Engineer: The target is a TetR family transcription regulator from Halomonadaceae: MSSTTTPALRRVLNAAVVQFARHGYEGASLSRIAADAGIRKASLYSHVKSKDELFLAVFEDALEVEARFAHECFEAPEPTLPGLRYCESLLARYADSDHFRFLLRTSYIPPESLFHELQEGYEGYMQQLLMDFTAALRRHVGGGLADQDAEVMGHAYMGLVDSLHVALIYIGQERFEARVDALERLMNESIERLVAGARHD

The starting nanobody, numbered sequentially rather than by an antibody scheme, is: EVQLVESGGGVVQPGGSLRLSCVASRIGPFMFSIAWYRQTPGNQRDWLATIKILDYTDYADSVKGRFTVSRDNAKNTVYLQMNSLRPEDTALYYCRDIFGHYWGQGTLVTVSS

This is the structural model for those sequences.
């Protein structure tokens, strides 16, 4: 069955992300989601066949929303360091976005039955960050940046982003901010070396 | 990342029909959103249609009413049914997972007398 997204489906997806973010997969119920969306449970089943299908649809929606946000962090030149704007935005984003909280919590503690699908989606999100960072790094350093150096910097950035994502879930504001400061310091020193090397070429 | 292979291209006359296939290598029972694109020489790839995990669909105005996207999860396959084909539909056609970052080789559709 194929159809376009409707206002009713949008309400369902919006209600579901709140319920899944708050209560997890196990604690969320289709009855409560339907009530929050302002529809009968029977009407919900015209859109979804199971809780698994709804959970994955909500995850897909969250990935689309948050991938766009992340990409936009890289669209304009950064005045200081490539990739810093994304990292500095995460604390506020985590506080303000049910999609982002859901995305991160689900990706790090996924329901076992959906592990492969969730892993694939999250890997796609992280790969987009790597590509956006690498492009920003190349713009910042210029034409002398060797592919191997870009690869090393990309792996380092991904490791720091992973650490920041964990900090949002488990650690807290002060430790998050300290990690961003460490990222800025280490990356700045490394990137300055790459810029100096590129000017000789 | 999910690997996708396009097939089903060929040569058809104007007004004809053709069905393209996009086969995914996948472990789980669900596919996330898959989109179809096409590209003519010297131009960017144009988005044509998307099918979402709940089987909701969206179409570019240029193909709405003529093209239909559908899915068979049991076969890990997404289809693009193309009807009322025009010479302007001649292009290399691609499918991609919305979370994917690389293009396959595509499948060529030629609409000519």
């Amino acid at each position: 069955m194929s159809s376009t997204t409707t206002p009713a489906l949008r309400r369902v997806l919006n209600a579901a992300v709140v319920q899944f973010a708050r209560h997890g997969y196990e604690g969320a119920s289709l009855s409560r989601i339907a009530a929050d969306a302002g529809i009968r449970k029977a009407s919900l089943y015209s859109h979804v066949k199971s809780k698994d299908e709804l959970f994955l649809a909500v995850f897909e929606d969250a990935l689309e929303v948050e991938a766009r946000f992340a990409h936009e962090c890289f669209e304009a030149p950064e005045p200081t360091l490539p990739g810093l704007r994304y990292c500095e935005s995460l604390l506020a984003r985590y506080a303000d976005s049910d999609h982002f909280r859901f995305l991160l919590r689900t990706s790090y503690i996924p329901p076992e039955s959906l592990f492969h699908e969730l892993q694939e989606g999250y890997e796609g999100y992280m790969q987009q960050l790597l590509m956006d960072f690498t492009a920003a790094l190349r713009r910042h350093v210029g034409g002398g940046l060797a592919d191997q150096d870009a690869e090393v910097m990309g792996h380092a950035y991904m490791g720091l982003v992973d650490s920041l994502h964990v900090a949002l879930i488990y650690i807290g504001q002060e430790r998050f901010e300290a990690r961003v400061d460490a990222l800025e310091r280490l990356m700045n020193e490394s990137i300055e070396r790459l810029v100096a090397g590129a000017r000789h070429d | 990342e999910v690997q996708l292979v396009e097939s089903g291209g060929g040569v058809v006359q104007p007004g004809g029909s053709l069905r393209l296939s996009c086969v995914a290598s996948r472990i789980g029972p669900f596919m996330f959103s898959i989109a179809w694109y096409r590209q003519t020489p010297g131009n960017q790839r144009d988005w044509l249609a998307t099918i979402k995990i709940l089987d909701y669909t969206d179409y570019a105005d240029s193909v709405k009413g003529r093209f239909t996207v559908s899915r068979d999860n049991a076969k890990n396959t997404v289809y693009l049914q193309m009807n009322s084909l025009r010479p302007e539909d001649t292009a290399l056609y691609y499918c991609r997972d919305i979370f994917g970052h690389y293009w396959g080789q595509g499948t060529l559709v030629t609409v000519s007398s």

Analyst: Every structure and every effect on binding here is a model's prediction, not a measurement.

Engineer: What happens when the binder's CDR1 takes glycine 28 to tryptophan and serine 33 to glycine?

Analyst: Gly28 grazes target Glu117, while Ser33 hydrogen-bonds to target Glu60 through both backbone and side chain. The predicted loss is large, so the starting design remains the current lead. The variant cannot be placed reliably. Added bulk or the missing hydroxyl could be responsible.

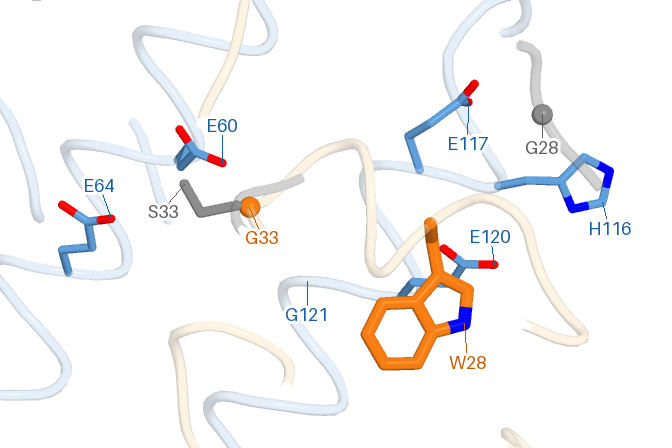
Glycine 28 to tryptophan and serine 33 to glycine, overlaid on the earlier pose, with old side chains gray, new ones orange and target residues, including Glu60 and Glu117, blue. The close-ups each come from a single predicted structure, whose polar contacts are dashed; the text counts only contacts that most of the models share.

Engineer: And phenylalanine 32 to tyrosine, with leucine 54 to phenylalanine and tyrosine 56 to tryptophan in CDR2?

Analyst: Phe32 rests against target Leu56, Phe59, Glu60 and Glu117, and Leu54 against target Leu9, Val48, Glu53 and Ala57. Tyr56 lines the target's N-terminal stretch and hydrogen-bonds to its His47. Computed binding holds level, and the lead stays. The pose shifts: Tyr32 bonds to the target's Glu117 backbone, and Trp56 takes over much of Leu54's patch, perhaps offsetting lost contacts.

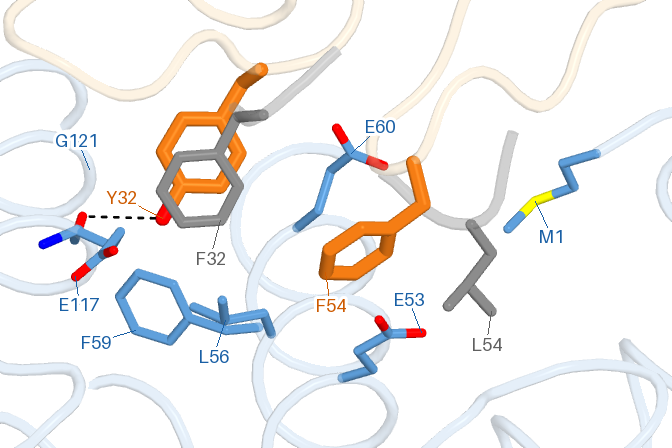
Phenylalanine 32 to tyrosine and leucine 54 to phenylalanine, with target Glu53, Leu56 and Glu117.

Engineer: What about arginine 26 to lysine in CDR1 and threonine 57 to serine in CDR2?

Analyst: Arg26 forms a salt bridge with target Glu120. Thr57 touches target Ser2 and pairs backbones with target Ser3. The prediction hardly moves, and neither substitution is kept. Those contacts all disappear, suggesting they are dispensable.

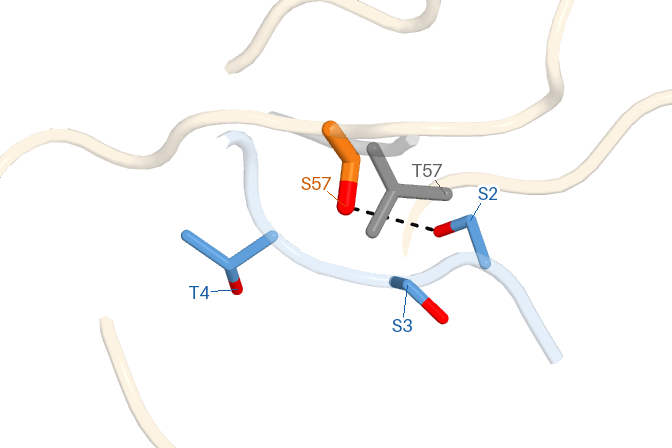
Threonine 57 to serine, with target Ser2, Ser3 and Thr4.

Engineer: How do leucine 54 to isoleucine and, in CDR3, tyrosine 102 to tryptophan fare?

Analyst: Leu54 occupies its largely nonpolar patch, and Tyr102 brushes target Gln127. The variant ranks alongside the lead, which stands. Ile54 keeps only target Glu53 and Ala57, while Trp102 reaches target Met131, possibly an even trade in packing.

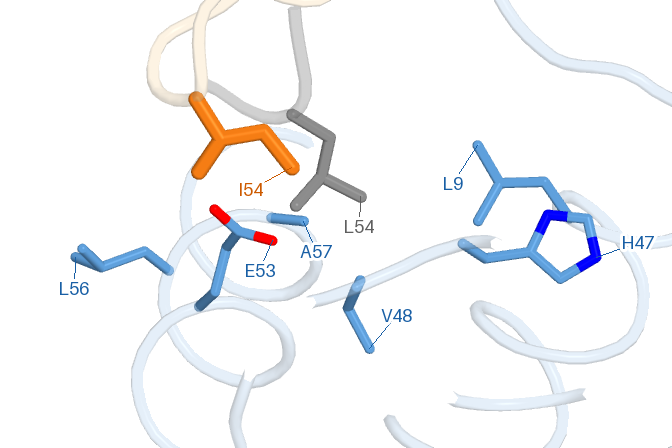
Leucine 54 to isoleucine, with target Leu9, Val48, Glu53 and Ala57.

Engineer: Suppose a round combines arginine 26 to glutamine, isoleucine 27 to threonine and threonine 57 to serine?

Analyst: Ile27 leans on target His116, Arg26 pairs with target Glu120, and Thr57 holds the target's N-terminus. Predicted binding is about the same, so nothing carries forward. None of the replacements makes a lasting contact, which suggests these positions are peripheral.

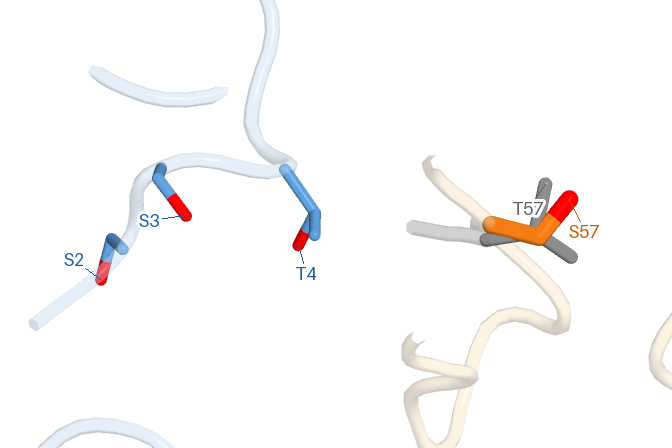
Threonine 57 to serine, beside target Ser2 through Thr4.

Engineer: What of proline 29 to lysine, tyrosine 56 to aspartate and histidine 101 to glutamine, one in each CDR?

Analyst: Pro29 skims target Glu117, and Tyr56 covers target Ser3 through Thr5 and Leu9. His101 bonds to the target's Gly124 backbone and lies against its Gln127, Gln128 and Met131. The prediction is a tie, leaving the lead in place. Asp56 largely lets go and Gln101 holds only target Gln127, but the binder's Lys29 and Phe30 gain backbone hydrogen bonds to target Glu117, which may compensate.

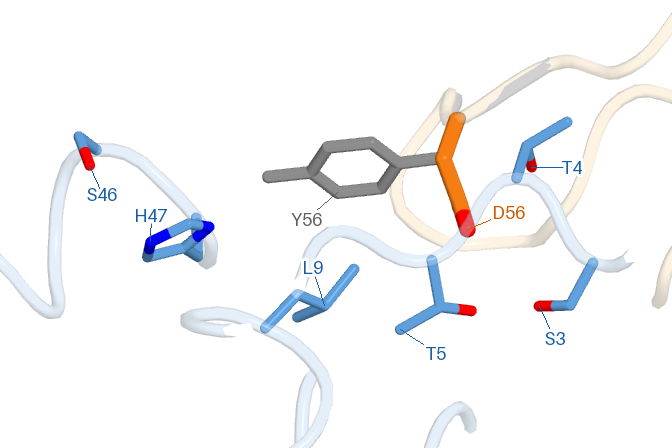
Tyrosine 56 to aspartate, with target Thr4, Thr5, Leu9 and His47.

Engineer: And serine 33 to asparagine with threonine 57 to aspartate?

Analyst: Ser33 bonds to target Glu60, and Thr57 to target Ser3. Computed binding goes down, and both are dropped. Asn33 keeps the backbone bond but loses the side-chain one, while Asp57 disengages. Since losing Thr57's contacts is tolerated in earlier rounds, I suspect the missing hydroxyl at 33, though added negative charge may also suit this acidic target poorly.

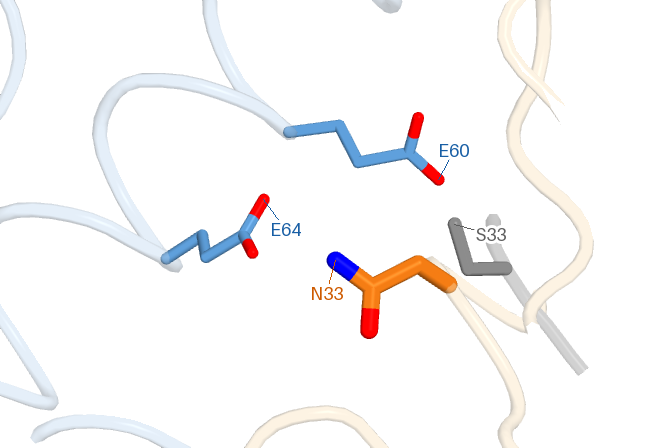
Serine 33 to asparagine, with target Glu60 and Glu64.

Engineer: What follows from phenylalanine 32 to histidine and phenylalanine 99 to asparagine?

Analyst: Phe32 sits by target Leu56 and Phe59, and CDR3's Phe99 contacts target Leu63 and Gly124. This pair ranks far worse and is discarded. No dependable pose emerges. Making both rings polar plausibly sacrifices hydrophobic burial, but their effects cannot be separated.

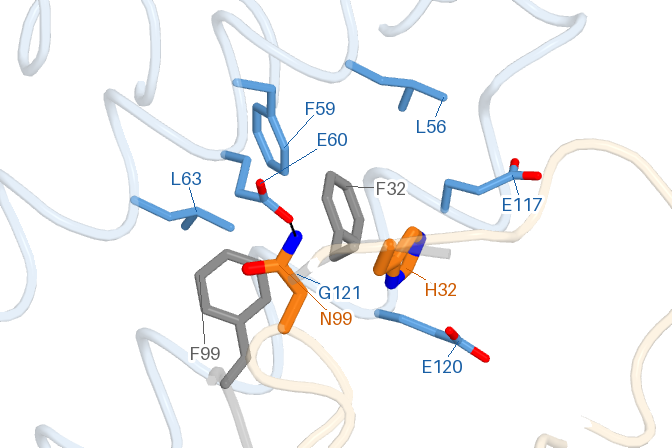
Phenylalanine 99 to asparagine and phenylalanine 32 to histidine, with target Leu56, Phe59 and Leu63.

Engineer: How about proline 29 to lysine with tyrosine 56 to leucine?

Analyst: Pro29 only just reaches target Glu117, while Tyr56 has its N-terminal packing and its bond to target His47. This is a predicted gain and becomes the current lead. Lys29 forms a salt bridge with target Asp52, both it and Phe30 bond through their backbones to target Glu117, and Phe30 adds target Leu114. The binder's Leu56 makes only glancing contact. Better CDR1 anchoring seems the likely reason, although Lys29 also appears in a tied round, so its companions matter.

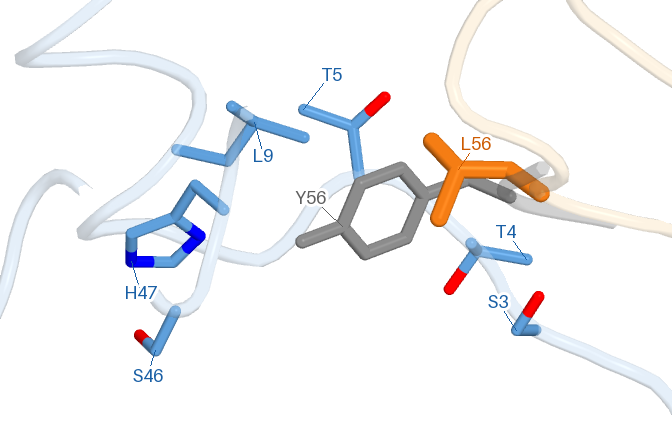
Tyrosine 56 to leucine, with target Thr4, Thr5, Leu9 and His47.

Engineer: On that lead, what do serine 33 to glycine and aspartate 55 to isoleucine do?

Analyst: Ser33 still grips target Glu60, and CDR2's Asp55 grazes target Lys49. The variant comes out behind in the prediction and is set aside. It binds in a different modelled pose, with Gly33 idle and Ile55 on target Glu53, Leu56 and Ala57. Losing the serine anchor may let the new hydrophobic residue pull CDR2 out of register.

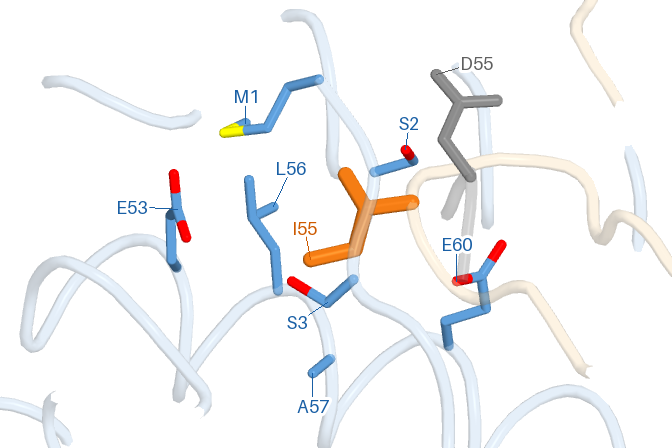
Aspartate 55 to isoleucine, with the old binder overlaid on the new pose near target Glu53, Leu56 and Ala57.

Engineer: Within CDR2, what about lysine 52 to arginine, isoleucine 53 to valine and leucine 56 to asparagine?

Analyst: Lys52 pairs with target Glu64, Ile53 sits on target Leu56, Ala57 and Glu60, and the binder's Leu56 skims the target's N-terminal stretch. Computed binding goes up, and all three enter the lead. Arg52 bridges both glutamates, Val53 preserves the packing, and Asn56 touches lightly. The extra bridge or a polar residue at a loosely packed spot could help, but neither is isolated.

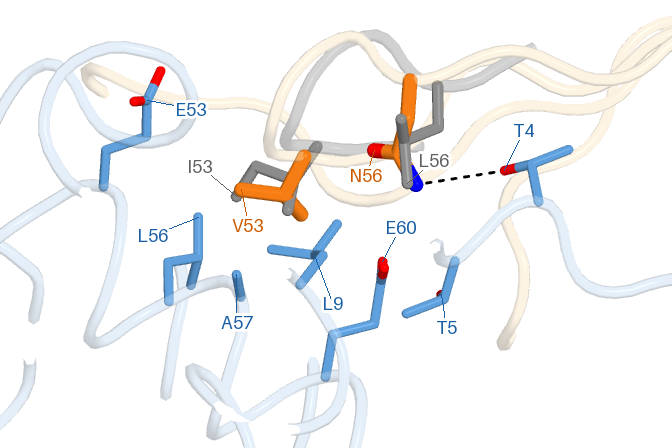
Isoleucine 53 to valine and leucine 56 to asparagine, with target Thr5, Leu9, Ala57 and Glu60.

Engineer: And in CDR3, isoleucine 98 to methionine with histidine 101 to leucine?

Analyst: Ile98 lies against target Glu60 and Glu64, and His101 along the target helix from Gly124 to Met131. The ranking is essentially unchanged, as is the lead. Met98 adds target Leu63, while Leu101 loses the hydrogen bond but retains target Gln127 and Met131. Nonpolar packing may suffice there.

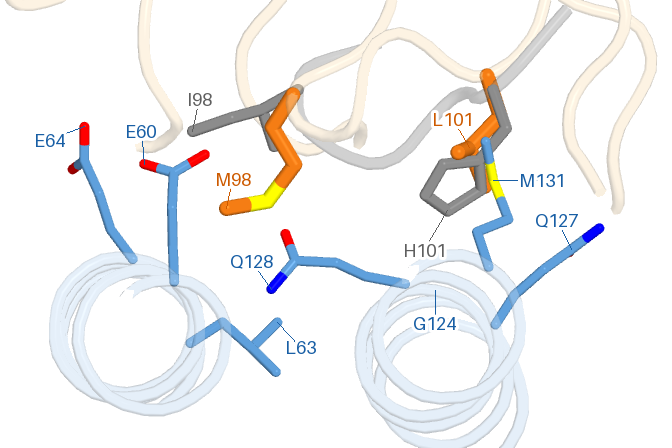
Histidine 101 to leucine and isoleucine 98 to methionine, with target Leu63, Gln127 and Met131.

Engineer: Where do phenylalanine 32 to methionine and isoleucine 98 to leucine land?

Analyst: Phe32 now spans target Leu56, Phe59, Glu60, Glu117 and Gly121, and Ile98 meets target Glu60 and Glu64. They draw level in the prediction and are not adopted. Met32 keeps only target Glu60, and Leu98 only target Glu64, so the ring may contribute less than its contacts imply.

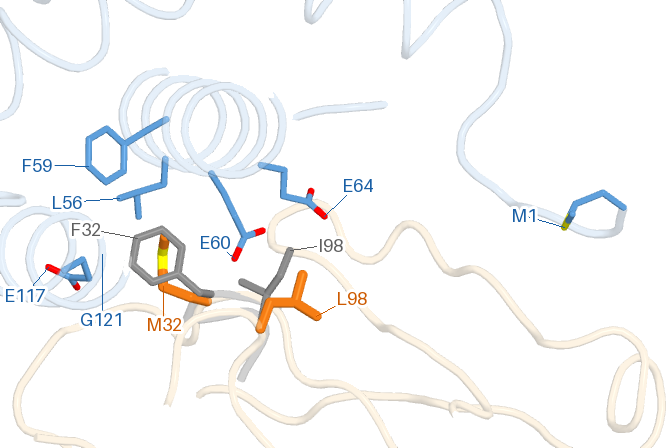
Phenylalanine 32 to methionine and isoleucine 98 to leucine, with target Phe59, Glu60 and Glu64.

Engineer: What about isoleucine 27 to valine and aspartate 55 to asparagine?

Analyst: Ile27 contacts target His116, and Asp55 brushes target Lys49. Computed binding stays flat, so the lead holds. Val27 still reaches the histidine and Asn55 has no stable partner, consistent with mild changes at the rim.

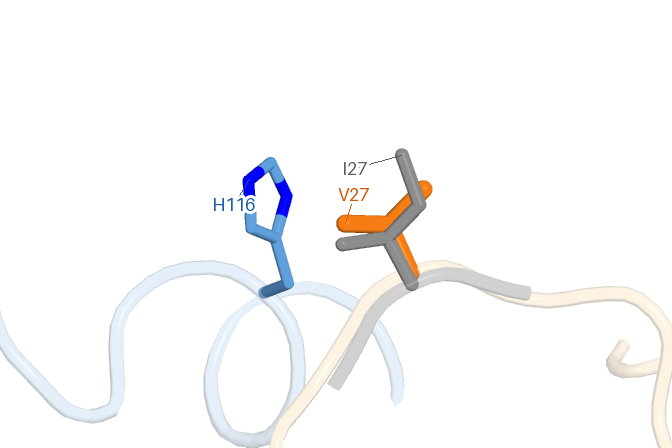
Isoleucine 27 to valine, with target His116.

Engineer: And leucine 54 to lysine with tyrosine 102 to phenylalanine?

Analyst: Leu54 nestles among target Val48, Glu53 and Ala57, while Tyr102 hardly meets target Gln127. Computed binding falls sharply, and neither is retained. In a different pose, Lys54 touches target Leu56 and pairs with target Glu117, and Phe102 is unengaged. A charge probably fits leucine's patch poorly.

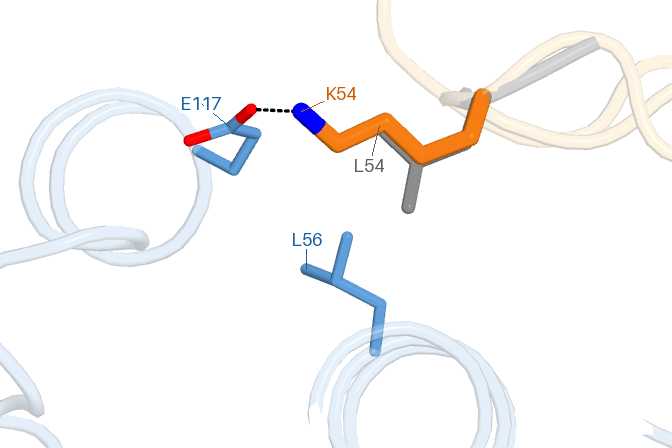
Leucine 54 to lysine, with the old binder overlaid on the new pose near target Leu56 and Glu117.

Engineer: How does a round of isoleucine 27 to histidine, leucine 54 to aspartate and tyrosine 102 to leucine go?

Analyst: Ile27 rests on target His116, Leu54 fills the same patch, and Tyr102 grazes target Gln127. The variant comes out far behind in the prediction, so the lead is unchanged. There is no trustworthy pose to inspect, but burying aspartate beside target Glu53 is a plausible cause.

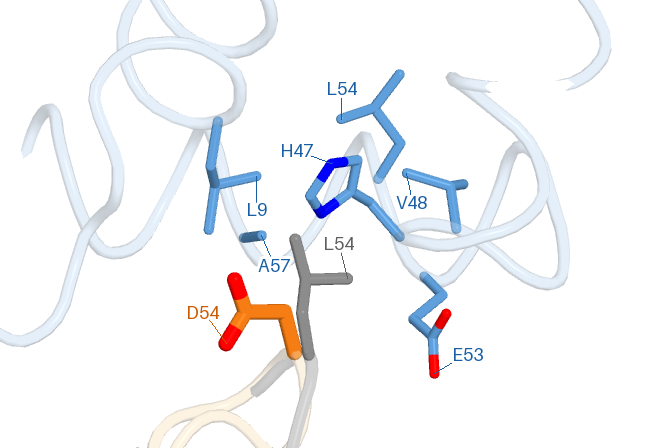
Leucine 54 to aspartate, overlaid on the earlier pose, with target Val48, Glu53 and Ala57.

Engineer: What of phenylalanine 30 to methionine and asparagine 56 to aspartate?

Analyst: Phe30 covers target Asp52, Glu53, Leu56 and Leu114, and Asn56 skims target Thr4, Thr5 and Leu9. There is no real predicted difference, and the lead stays. Met30 keeps all those partners but Leu114, and Asp56 settles against target Leu9. A flexible hydrophobic chain apparently can stand in for the ring.

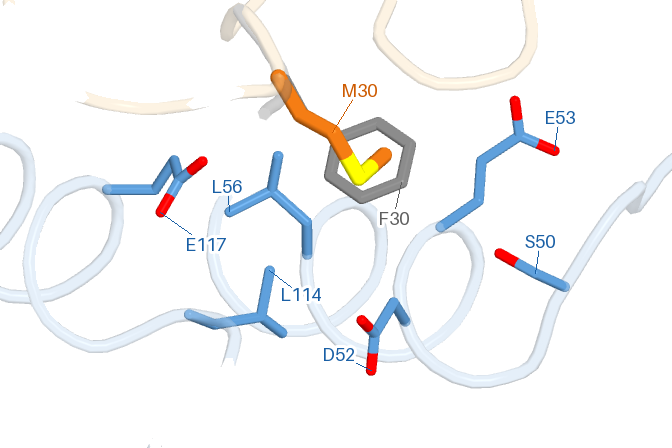
Phenylalanine 30 to methionine, with target Asp52, Glu53, Leu56 and Leu114.

Engineer: And phenylalanine 32 to alanine with arginine 52 to lysine?

Analyst: Phe32 lies between the target helices bearing Phe59 and Glu117, and Arg52 bridges target Glu60 and Glu64. The pair ranks better and becomes the current lead. Ala32 has no persistent contact, and Lys52 keeps only target Glu64. Elsewhere, Lys29 regains target Asp52, and the backbones of Glu1 and Val53 bond to target Glu120 and Glu60 respectively, while the binder loses Arg26's bridge and Ser33's backbone bond. Local contacts don't explain the gain; perhaps less bulk lets the loops settle.

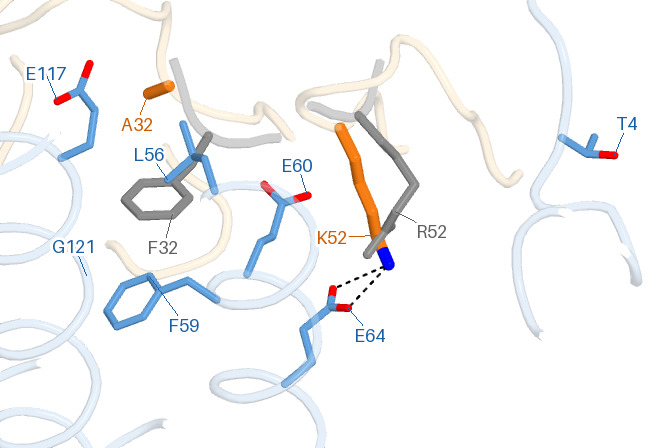
Phenylalanine 32 to alanine and arginine 52 to lysine, with target Phe59, Glu60, Glu64 and Glu117.

Engineer: Which design is best overall?

Analyst: That one, which ranks far better than the start and has a confidently predicted interface. It carries proline 29 to lysine, phenylalanine 32 to alanine, isoleucine 53 to valine and tyrosine 56 to asparagine: EVQLVESGGGVVQPGGSLRLSCVASRIGKFMASIAWYRQTPGNQRDWLATIKVLDNTDYADSVKGRFTVSRDNAKNTVYLQMNSLRPEDTALYYCRDIFGHYWGQGTLVTVSS

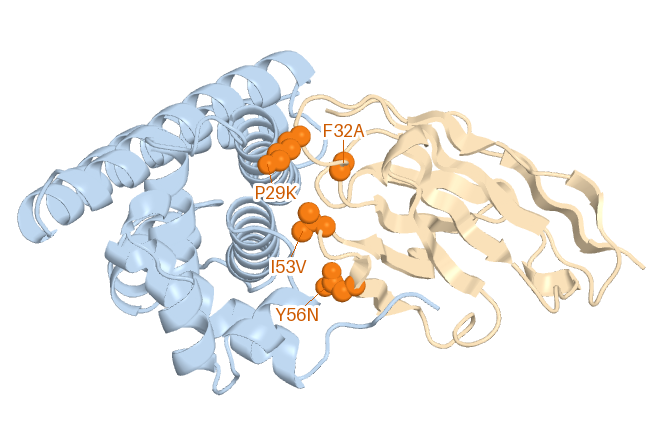
The whole final complex, with the target pale blue, the binder pale orange and side chains that differ from the start as orange spheres.

Engineer: So what does this target want from a binder?

Analyst: The predictions favor hydrophobic packing along the target's acidic helix from Asp52 to Glu64, supplied by the binder's Phe30, Val53, Leu54 and Phe99. They also favor partners for its carboxylates: Lys29 for target Asp52, Ser33's hydroxyl for target Glu60, and a positive residue at binder position 52 for target Glu64. Binder position 32 can be small, 56 can be polar, and 26, 27 and 101 tolerate some change.

They disfavor either charge at binder position 54, replacing Ser33, and making 32 and 99 polar together. Every round combines substitutions, so these single-position preferences remain inferences.